# Side-chain preferences of a minibinder against an ACT domain-containing protein

The starting design is a 67-residue minibinder directed at an ACT domain-containing protein from Alphaproteobacteria.

Target sequence: MSAATATEPSTSSPSFRRFHAPEQPRPVVHALDAPVWCYGVSADPSPGLLPRVLEFVAKRGLVPLVVHASRCVERDAHGIEDTLSVDLQVDGLDPDAARHVGNCLGEIVGVRHVAMSRRG

Starting binder sequence: QIISLKEFEEEIKRVDKETEDEPAIRTDIDAELADREKGILAVVISAYDKDGNPLMKPPLRFFFKLN

Predicted starting complex, target first:
């Protein structure tokens, strides 16, 4: 027996599947969906910028797990770069809500860029 | 001590002003959840010169309430 052939000419299967009745909705995954969403925010280094990010988070009822902000000044032969970086990590969001948060963070005045990623 | 959002901004301004004569090349704000139910974060602000020496001794510490 050439192994492959005898194995399965599937099938002049006699019948089509005649009926697919999805009588139940898709399974809903309840208590296991708690991914952590991470936002890397790059912004102008104003003293009000981080408070505005936190205000946005609070108004949406989110409680951040971690906030780390760093203002860095880099000097090189071409000039001076002064940047505020914010690492914001939150849980309790589904993917569509998480994307919306990222979009809204990007609309805050002084924000240059937002990168979003998922952990867990 | 637990401070408000506006007071948080004022603390950041104070750090910028206290380091303006010897400018920090890095200022870090680290916050971690201290009480999830109350929405309280524990905050530490540190600043460093070009050689990595701390410009604030001790670093500034406070609690911040989100709501």
């Amino acid at each position: 027996m050439s192994a492959a052939t005898a194995t399965e000419p599937s099938t002049s299967s006699p019948s089509f599947r005649r009926f697919h009745a999805p009588e139940q909705p898709r399974p809903v995954v309840h208590a296991l969906d708690a991914p952590v969403w991470c936002y890397g925010v790059s912004a102008d280094p104003s003293p009000g910028l981080l408070p505005r990010v936190l205000e946005f988070v609070a108004k949406r009822g989110l409680v951040p797990l971690v906030v780390h902000a760093s203002r860095c000044v880099e000097r090189d032969a071409h000039g001076i770069e002064d940047t505020l970086s914010v690492d914001l990590q939150v849980d309790g969001l589904d993917p569509d809500a998480a994307r919306h948060v990222g979009n809204c963070l990007g609309e805050i005045v002084g924000v240059r860029h937002v990168a979003m990623s998922r952990r867990g | 001590q637990i401070i408000s959002l506006k007071e948080f901004e004022e603390e950041i301004k104070r750090v910028d002003k206290e380091t303006e004569d010897e400018p920090a090349i890095r200022t870090d704000i680290d916050a971690e959840l201290a009480d999830r139910e109350k929405g309280i974060l524990a905050v530490v602000i540190s600043a460093y010169d070009k050689d990595g020496n701390p410009l604030m001794k001790p670093p500034l510490r406070f609690f911040f309430k989100l709501n």

The binder's first strand pairs with the target strand running from V67 to V73, while its first helix lies across target P47, G48, P51, L54 and E55. Binder L33, L41 and L66 gather around target V63 and P64. All structures and effects on binding described here come from computation, not experiment.

Each candidate is made from the best design so far, the incumbent, and compared with it. Residues belong to the binder unless identified as the target's.

## The helix face and the C-terminal loop

The first candidate, F8->Y, alters a helix residue that rests against target L54. It is predicted to be strongly deleterious. The tyrosine meets target P51 instead, while E9 loses target P47 and I12 loses target P51. The added hydroxyl probably fits poorly on this nonpolar surface and shifts the helix.

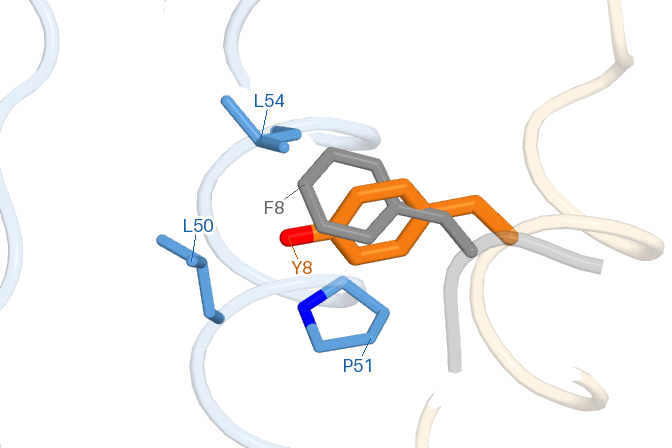
F8->Y beside target L50, P51 and L54, with the old side chain gray, the new one orange and target residues blue. Each close-up shows one of several predicted models, with close polar atoms joined by dashes; the text goes by what most predictions agree on, which may be fewer bonds.

In the C-terminal loop, L66->D replaces a leucine touching target A58, V63 and P64. The mutation is expected to reduce affinity. Aspartate reaches only target A58, and its short, charged side chain likely makes a poor cover for this hydrophobic patch.

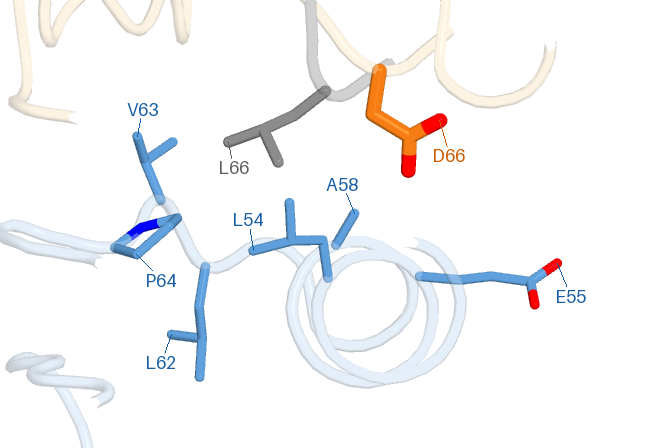
L66->D near target A58, V63 and P64.

A31->W + L66->F + N67->G changes the same leucine, a strand alanine whose backbone pairs with target V67, and the terminal residue, which grazes target A58. The combination is predicted to be severely damaging. No reliable bound arrangement emerges, so crowding by the larger rings is only a conjecture.

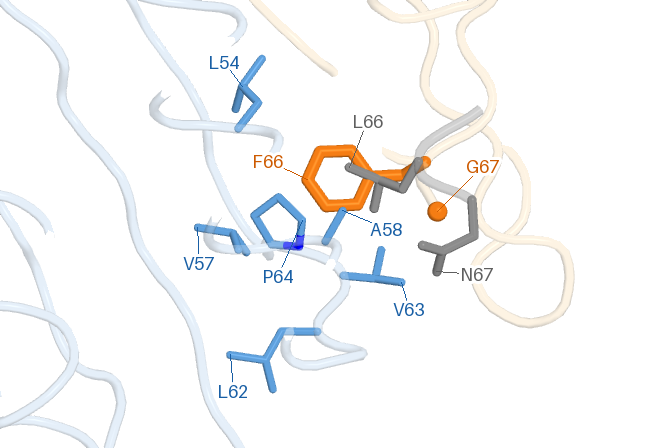
L66->F and N67->G with target L54, A58, V63 and P64.

## The paired strand and its flanking loops

I25->P + D28->N + A42->P alters the binder's sheet. I25 shares a backbone hydrogen bond with target V73, D28 contacts target H68 and S70, and A42 has no stable target partner. These mutations are expected to reduce affinity sharply, and the binder cannot be placed with confidence. Proline lacks an amide hydrogen, so either proline could disrupt strand pairing or folding.

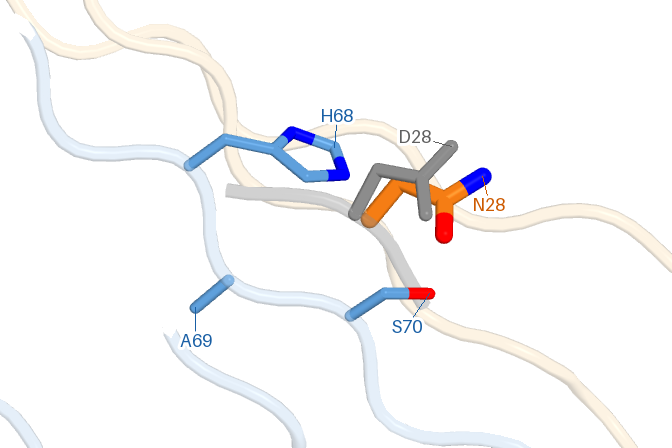
D28->N, overlaid on the earlier design's pose, beside target H68, A69 and S70.

E9->Q + I25->V + D28->N revisits positions 25 and 28 and changes a helix glutamate lying against target P47, G48 and P51. Predicted to be beneficial, it becomes the incumbent. The mutated positions keep their contacts, except that N28 leaves target H68. Nearby, E22 and P23 gain hydrogen bonds to target R75, and A24 meets target E74. Longer strand pairing may explain the gain, though no single mutation can be credited.

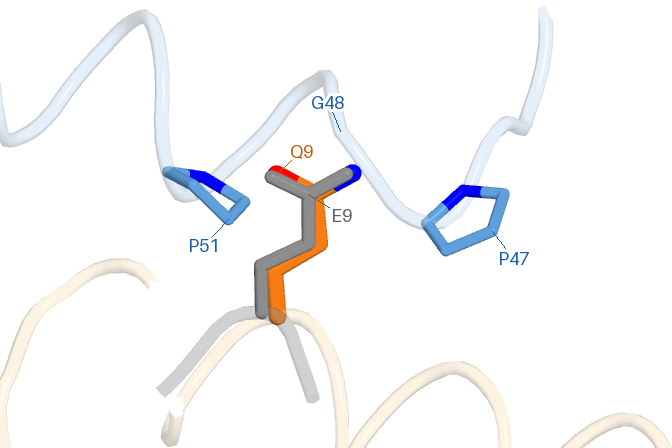
E9->Q against target P47, G48 and P51.

R36->F exchanges a loop arginine that forms a salt bridge with target D91. The prediction is strongly deleterious. Phenylalanine settles against target V63, the bridge disappears, and L33 loses its packing and backbone bond with target L65. The charge pair plausibly anchors this end of the strand.

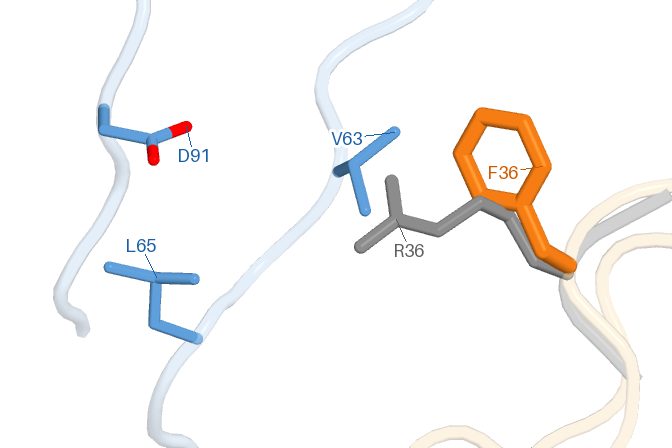
R36->F among target V63, L65 and D91.

E22->V + A31->G involves residues that make backbone hydrogen bonds with target R75 and V67, respectively. The pair is expected to enhance affinity and is carried forward. Both bonds persist, and the contacts offer no clear explanation.

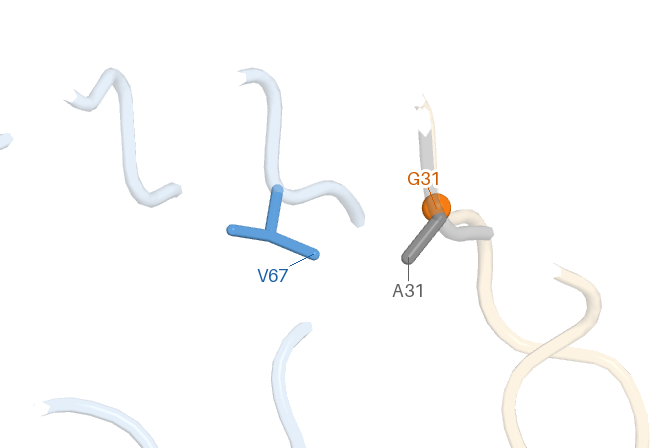
A31->G opposite target V67.

## Around the target helix and the adjoining loop

Q9->E restores the starting glutamate where glutamine touches target P47, G48 and P51. It is predicted to be neutral, and the incumbent keeps Q9. The contacts are unchanged, suggesting that charge matters little here.

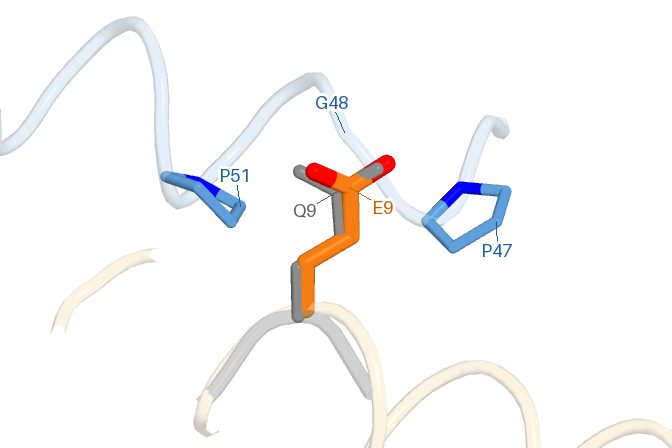
Q9->E beside target P47, G48 and P51.

L5->A + E20->A shortens a helix leucine contacting target P51 and E55, along with a loop glutamate that skims target R75. This candidate is predicted to be damaging. A20 remains peripheral, but A5 and Q9 lose target P51, and F8 moves from target L54 to P51. Lost leucine bulk is the likelier cause, although it is not tested alone.

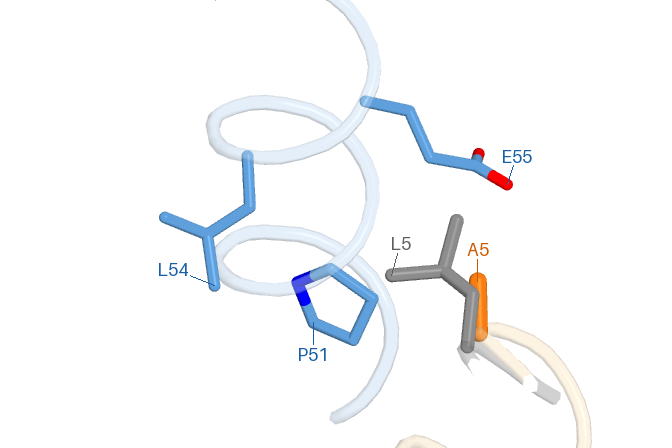
L5->A facing target P51, L54 and E55.

Next comes E32->D + L33->M + L41->Q. E32 lightly brushes target L65, L33 engages target V63 and L65, and L41 leans on target P64. Together the mutations are expected to reduce affinity greatly. D32 stays marginal, M33 preserves the leucine's contacts, and Q41 hydrogen-bonds to the backbone of target P64. Farther off, Q9 loses target G48 and I12 loses target P47. A polar group at position 41 may unsettle hydrophobic packing, but the other mutations could contribute.

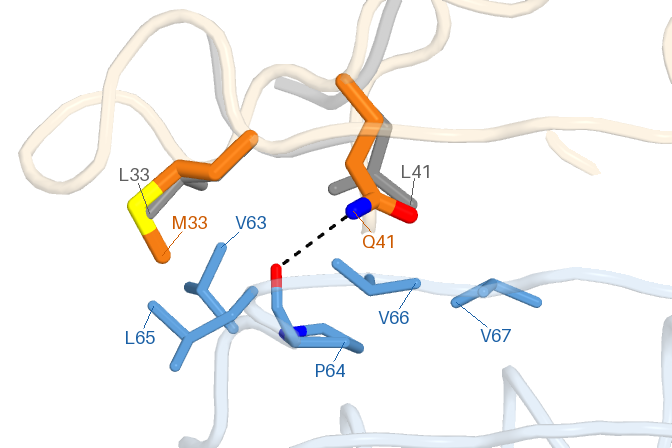
L33->M and L41->Q along target V63 through V67.

F64->L changes a third-strand phenylalanine that contacts target L54. The mutation is predicted to be advantageous and joins the incumbent. Leucine scarcely reaches target L54, but L5 now meets that residue and F8 gains target P51, while L66 releases target V63 and P64. The smaller side chain may let the binder's helix seat more closely.

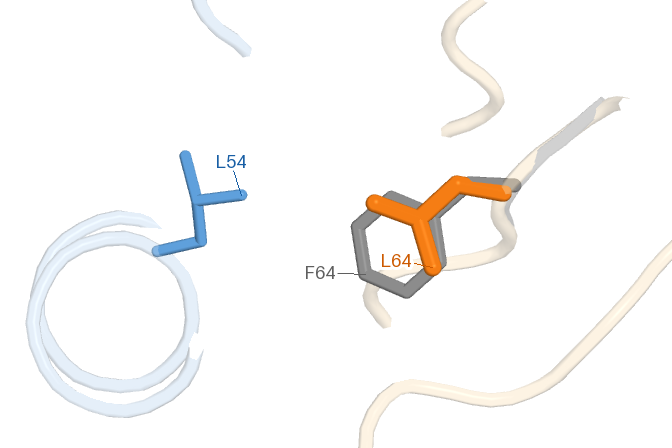
F64->L next to target L54.

F8->Y + G31->A alters the ring now nestled among target L50, P51 and L54, plus the glycine paired with target V67. A strongly deleterious effect is predicted. A31 keeps the backbone bond, but Y8 loses target L50, and L5 and Q9 shed contacts too. The earlier result for tyrosine alone points to the hydroxyl.

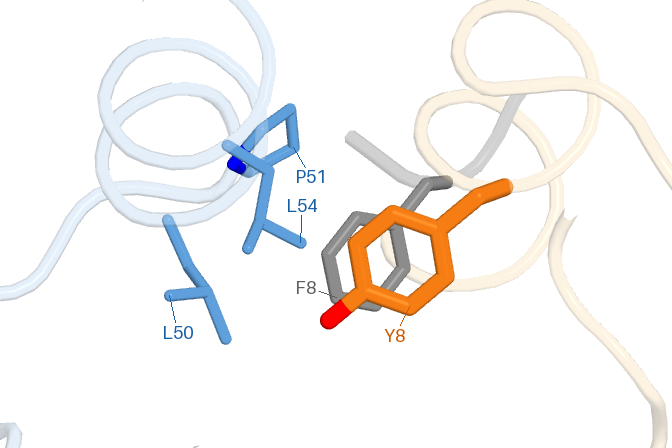
F8->Y amid target L50, P51 and L54.

Q9->E + G31->A combines the same strand mutation with one at the glutamine touching target P47 and G48. It is predicted to be tolerated, without displacing the incumbent. E9 holds those contacts, and A31 adds packing against target V67. This further implicates tyrosine in the preceding candidate and suggests that glycine is not essential at position 31.

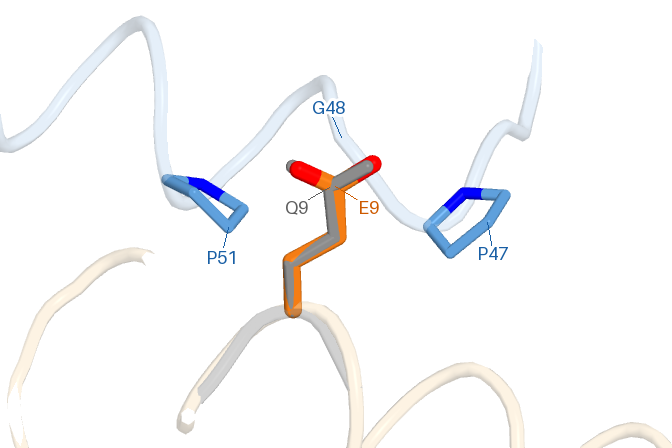
Q9->E near target P47, G48 and P51, with the old binder overlaid on the new pose.

## Side chains along the target strand and beside the binder helix

D30->N removes the charge from a residue that lies against target H68 and hydrogen-bonds to it. Affinity is expected to stay about the same, so D30 remains. Asparagine keeps the hydrogen bond, which apparently needs no negative charge.

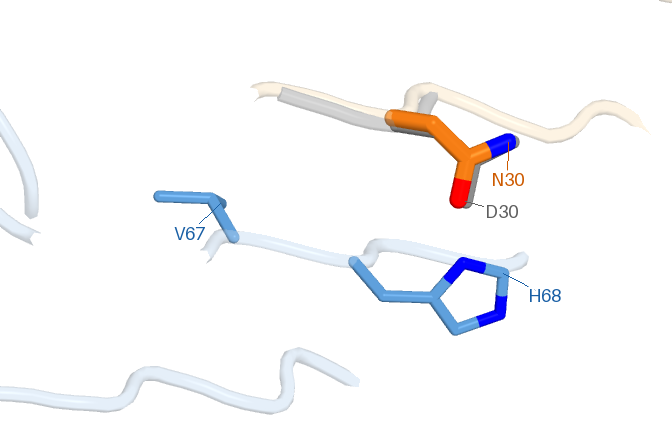
D30->N beside target V67 and H68.

In K13->F + D16->W + T27->L, the original lysine touches target P47, the aspartate forms a salt bridge with target R71, and the threonine pairs with that arginine's backbone. The set is predicted to be neutral and is not retained. F13 and L27 preserve their positions' contacts, while W16 spreads over target P45, S46, P47 and R71. Broader packing may offset the lost bridge.

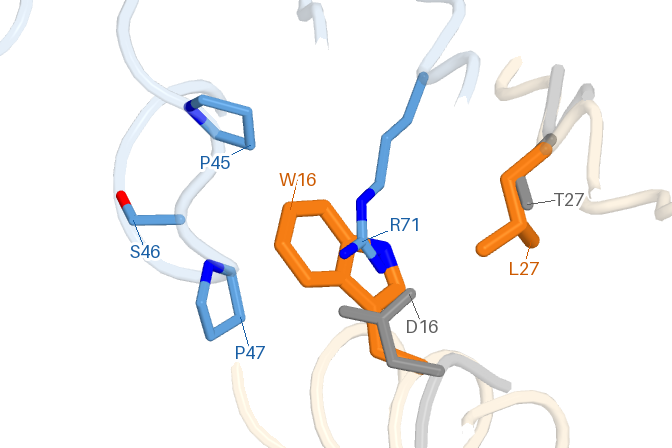
D16->W and T27->L with target P45, S46, P47 and R71.

F8->I + K13->F replaces the ring contacting target L50, P51 and L54 and the lysine beside target P47. It is predicted to be highly damaging. I8 retains only target P51, F13 has no persistent partner, and I12 loses target P51. Since F13 was tolerated in the previous combination, isoleucine's shorter reach is the more probable cause.

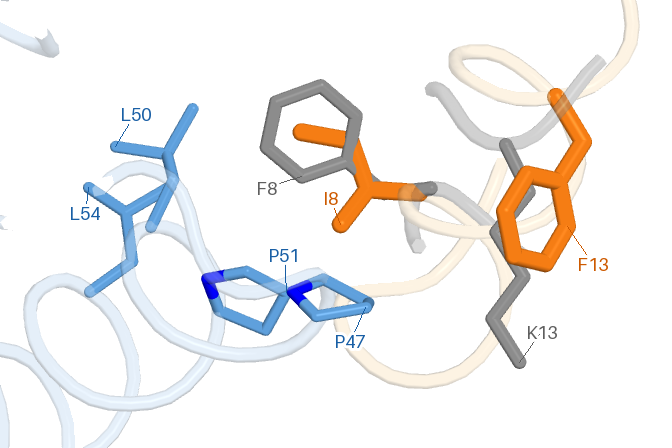
F8->I and K13->F facing target P47, L50, P51 and L54.

I12->V + R26->Q + G31->L spans helix and strand. I12 touches target P47 and P51, R26 engages target S70 and C72, and G31 pairs with target V67. This candidate is expected to reduce affinity. Q26 keeps its partners and L31 adds packing against target V67, but V12 and L5 lose target P51, and Q9 loses target P47 and G48. Either less bulk at position 12 or more at 31 could displace the helix.

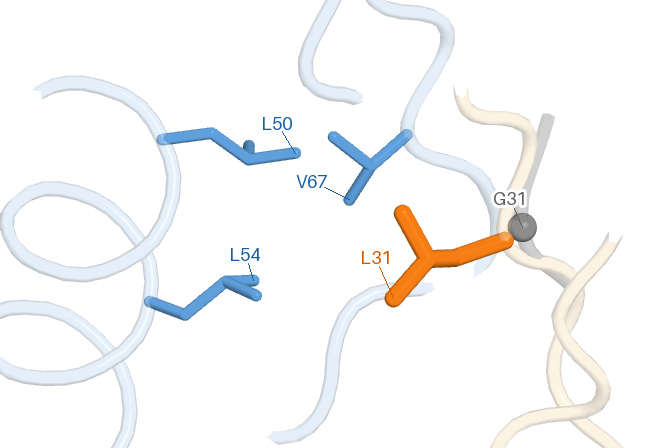
G31->L near target L50, L54 and V67.

D16->I + D30->P replaces the aspartates that bond to target R71 and H68. The pair is predicted to be tolerated, and the incumbent stands. I16 lies against target P47 and R71, and P30 against target H68, so packing may substitute for the polar bonds. Proline probably fits because the backbone pairing with the target uses neighboring positions 29 and 31.

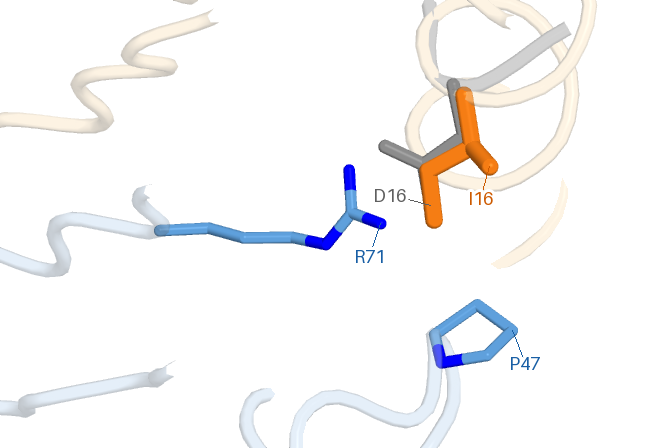
D16->I beside target P47 and R71.

R26->E + T27->R changes the arginine contacting target S70 and C72 and the threonine paired with target R71. The predicted effect is neutral, and neither mutation is kept. E26 retains target C72 but loses the hydrogen bond. R27 preserves the backbone pairing and lies alongside target R71, where added packing may balance repulsion between like charges.

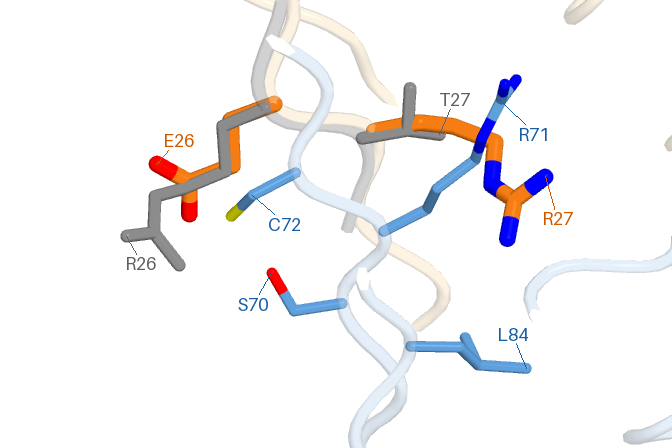
R26->E and T27->R with target S70, R71, C72 and L84.

## The interface as a whole

The best design carries E9->Q + E22->V + I25->V + D28->N + A31->G + F64->L. Together these mutations are expected to enhance affinity greatly over the start, and the interface is modelled with confidence.

Final binder sequence: QIISLKEFQEEIKRVDKETEDVPAVRTNIDGELADREKGILAVVISAYDKDGNPLMKPPLRFFLKLN

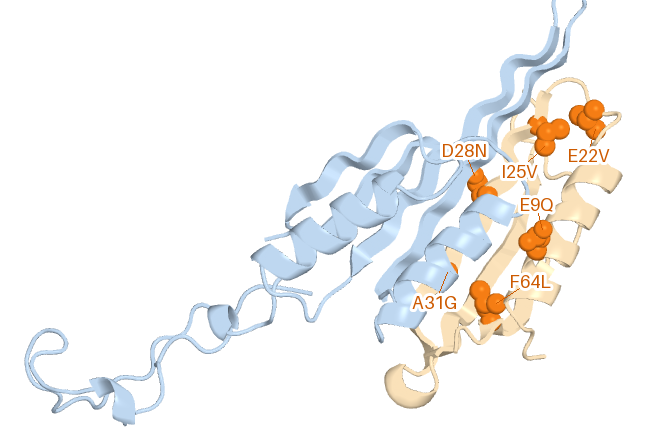
The final complex, with the target pale blue, the binder pale orange and side chains that differ from the start as orange spheres.

The predictions favor a binder that extends the target's sheet, with positions 23, 25, 27, 29, 31 and 33 making backbone hydrogen bonds along target R75 to L65. Side chains at 26, 27 and 30 appear permissive, and position 31 accepts glycine or alanine. Larger residues at 31, and prolines at 25 and 42, appear only in unfavorable combinations and warrant caution.

Against target P47, L50, P51 and L54, the predictions favor a hydrophobic helix face, with phenylalanine at 8 flanked by leucine at 5 and isoleucine at 12. Nearby position 64 does better with leucine than phenylalanine. Position 9 accepts glutamine or glutamate, and position 16 can apparently trade its salt bridge for packing. At the other end of the interface, the preference is for arginine at 36 opposite target D91 and nonpolar residues at 66 and probably 41. The changes to avoid are tyrosine at 8, smaller side chains on the hydrophobic helix face, aspartate at 66 and loss of the R36 salt bridge.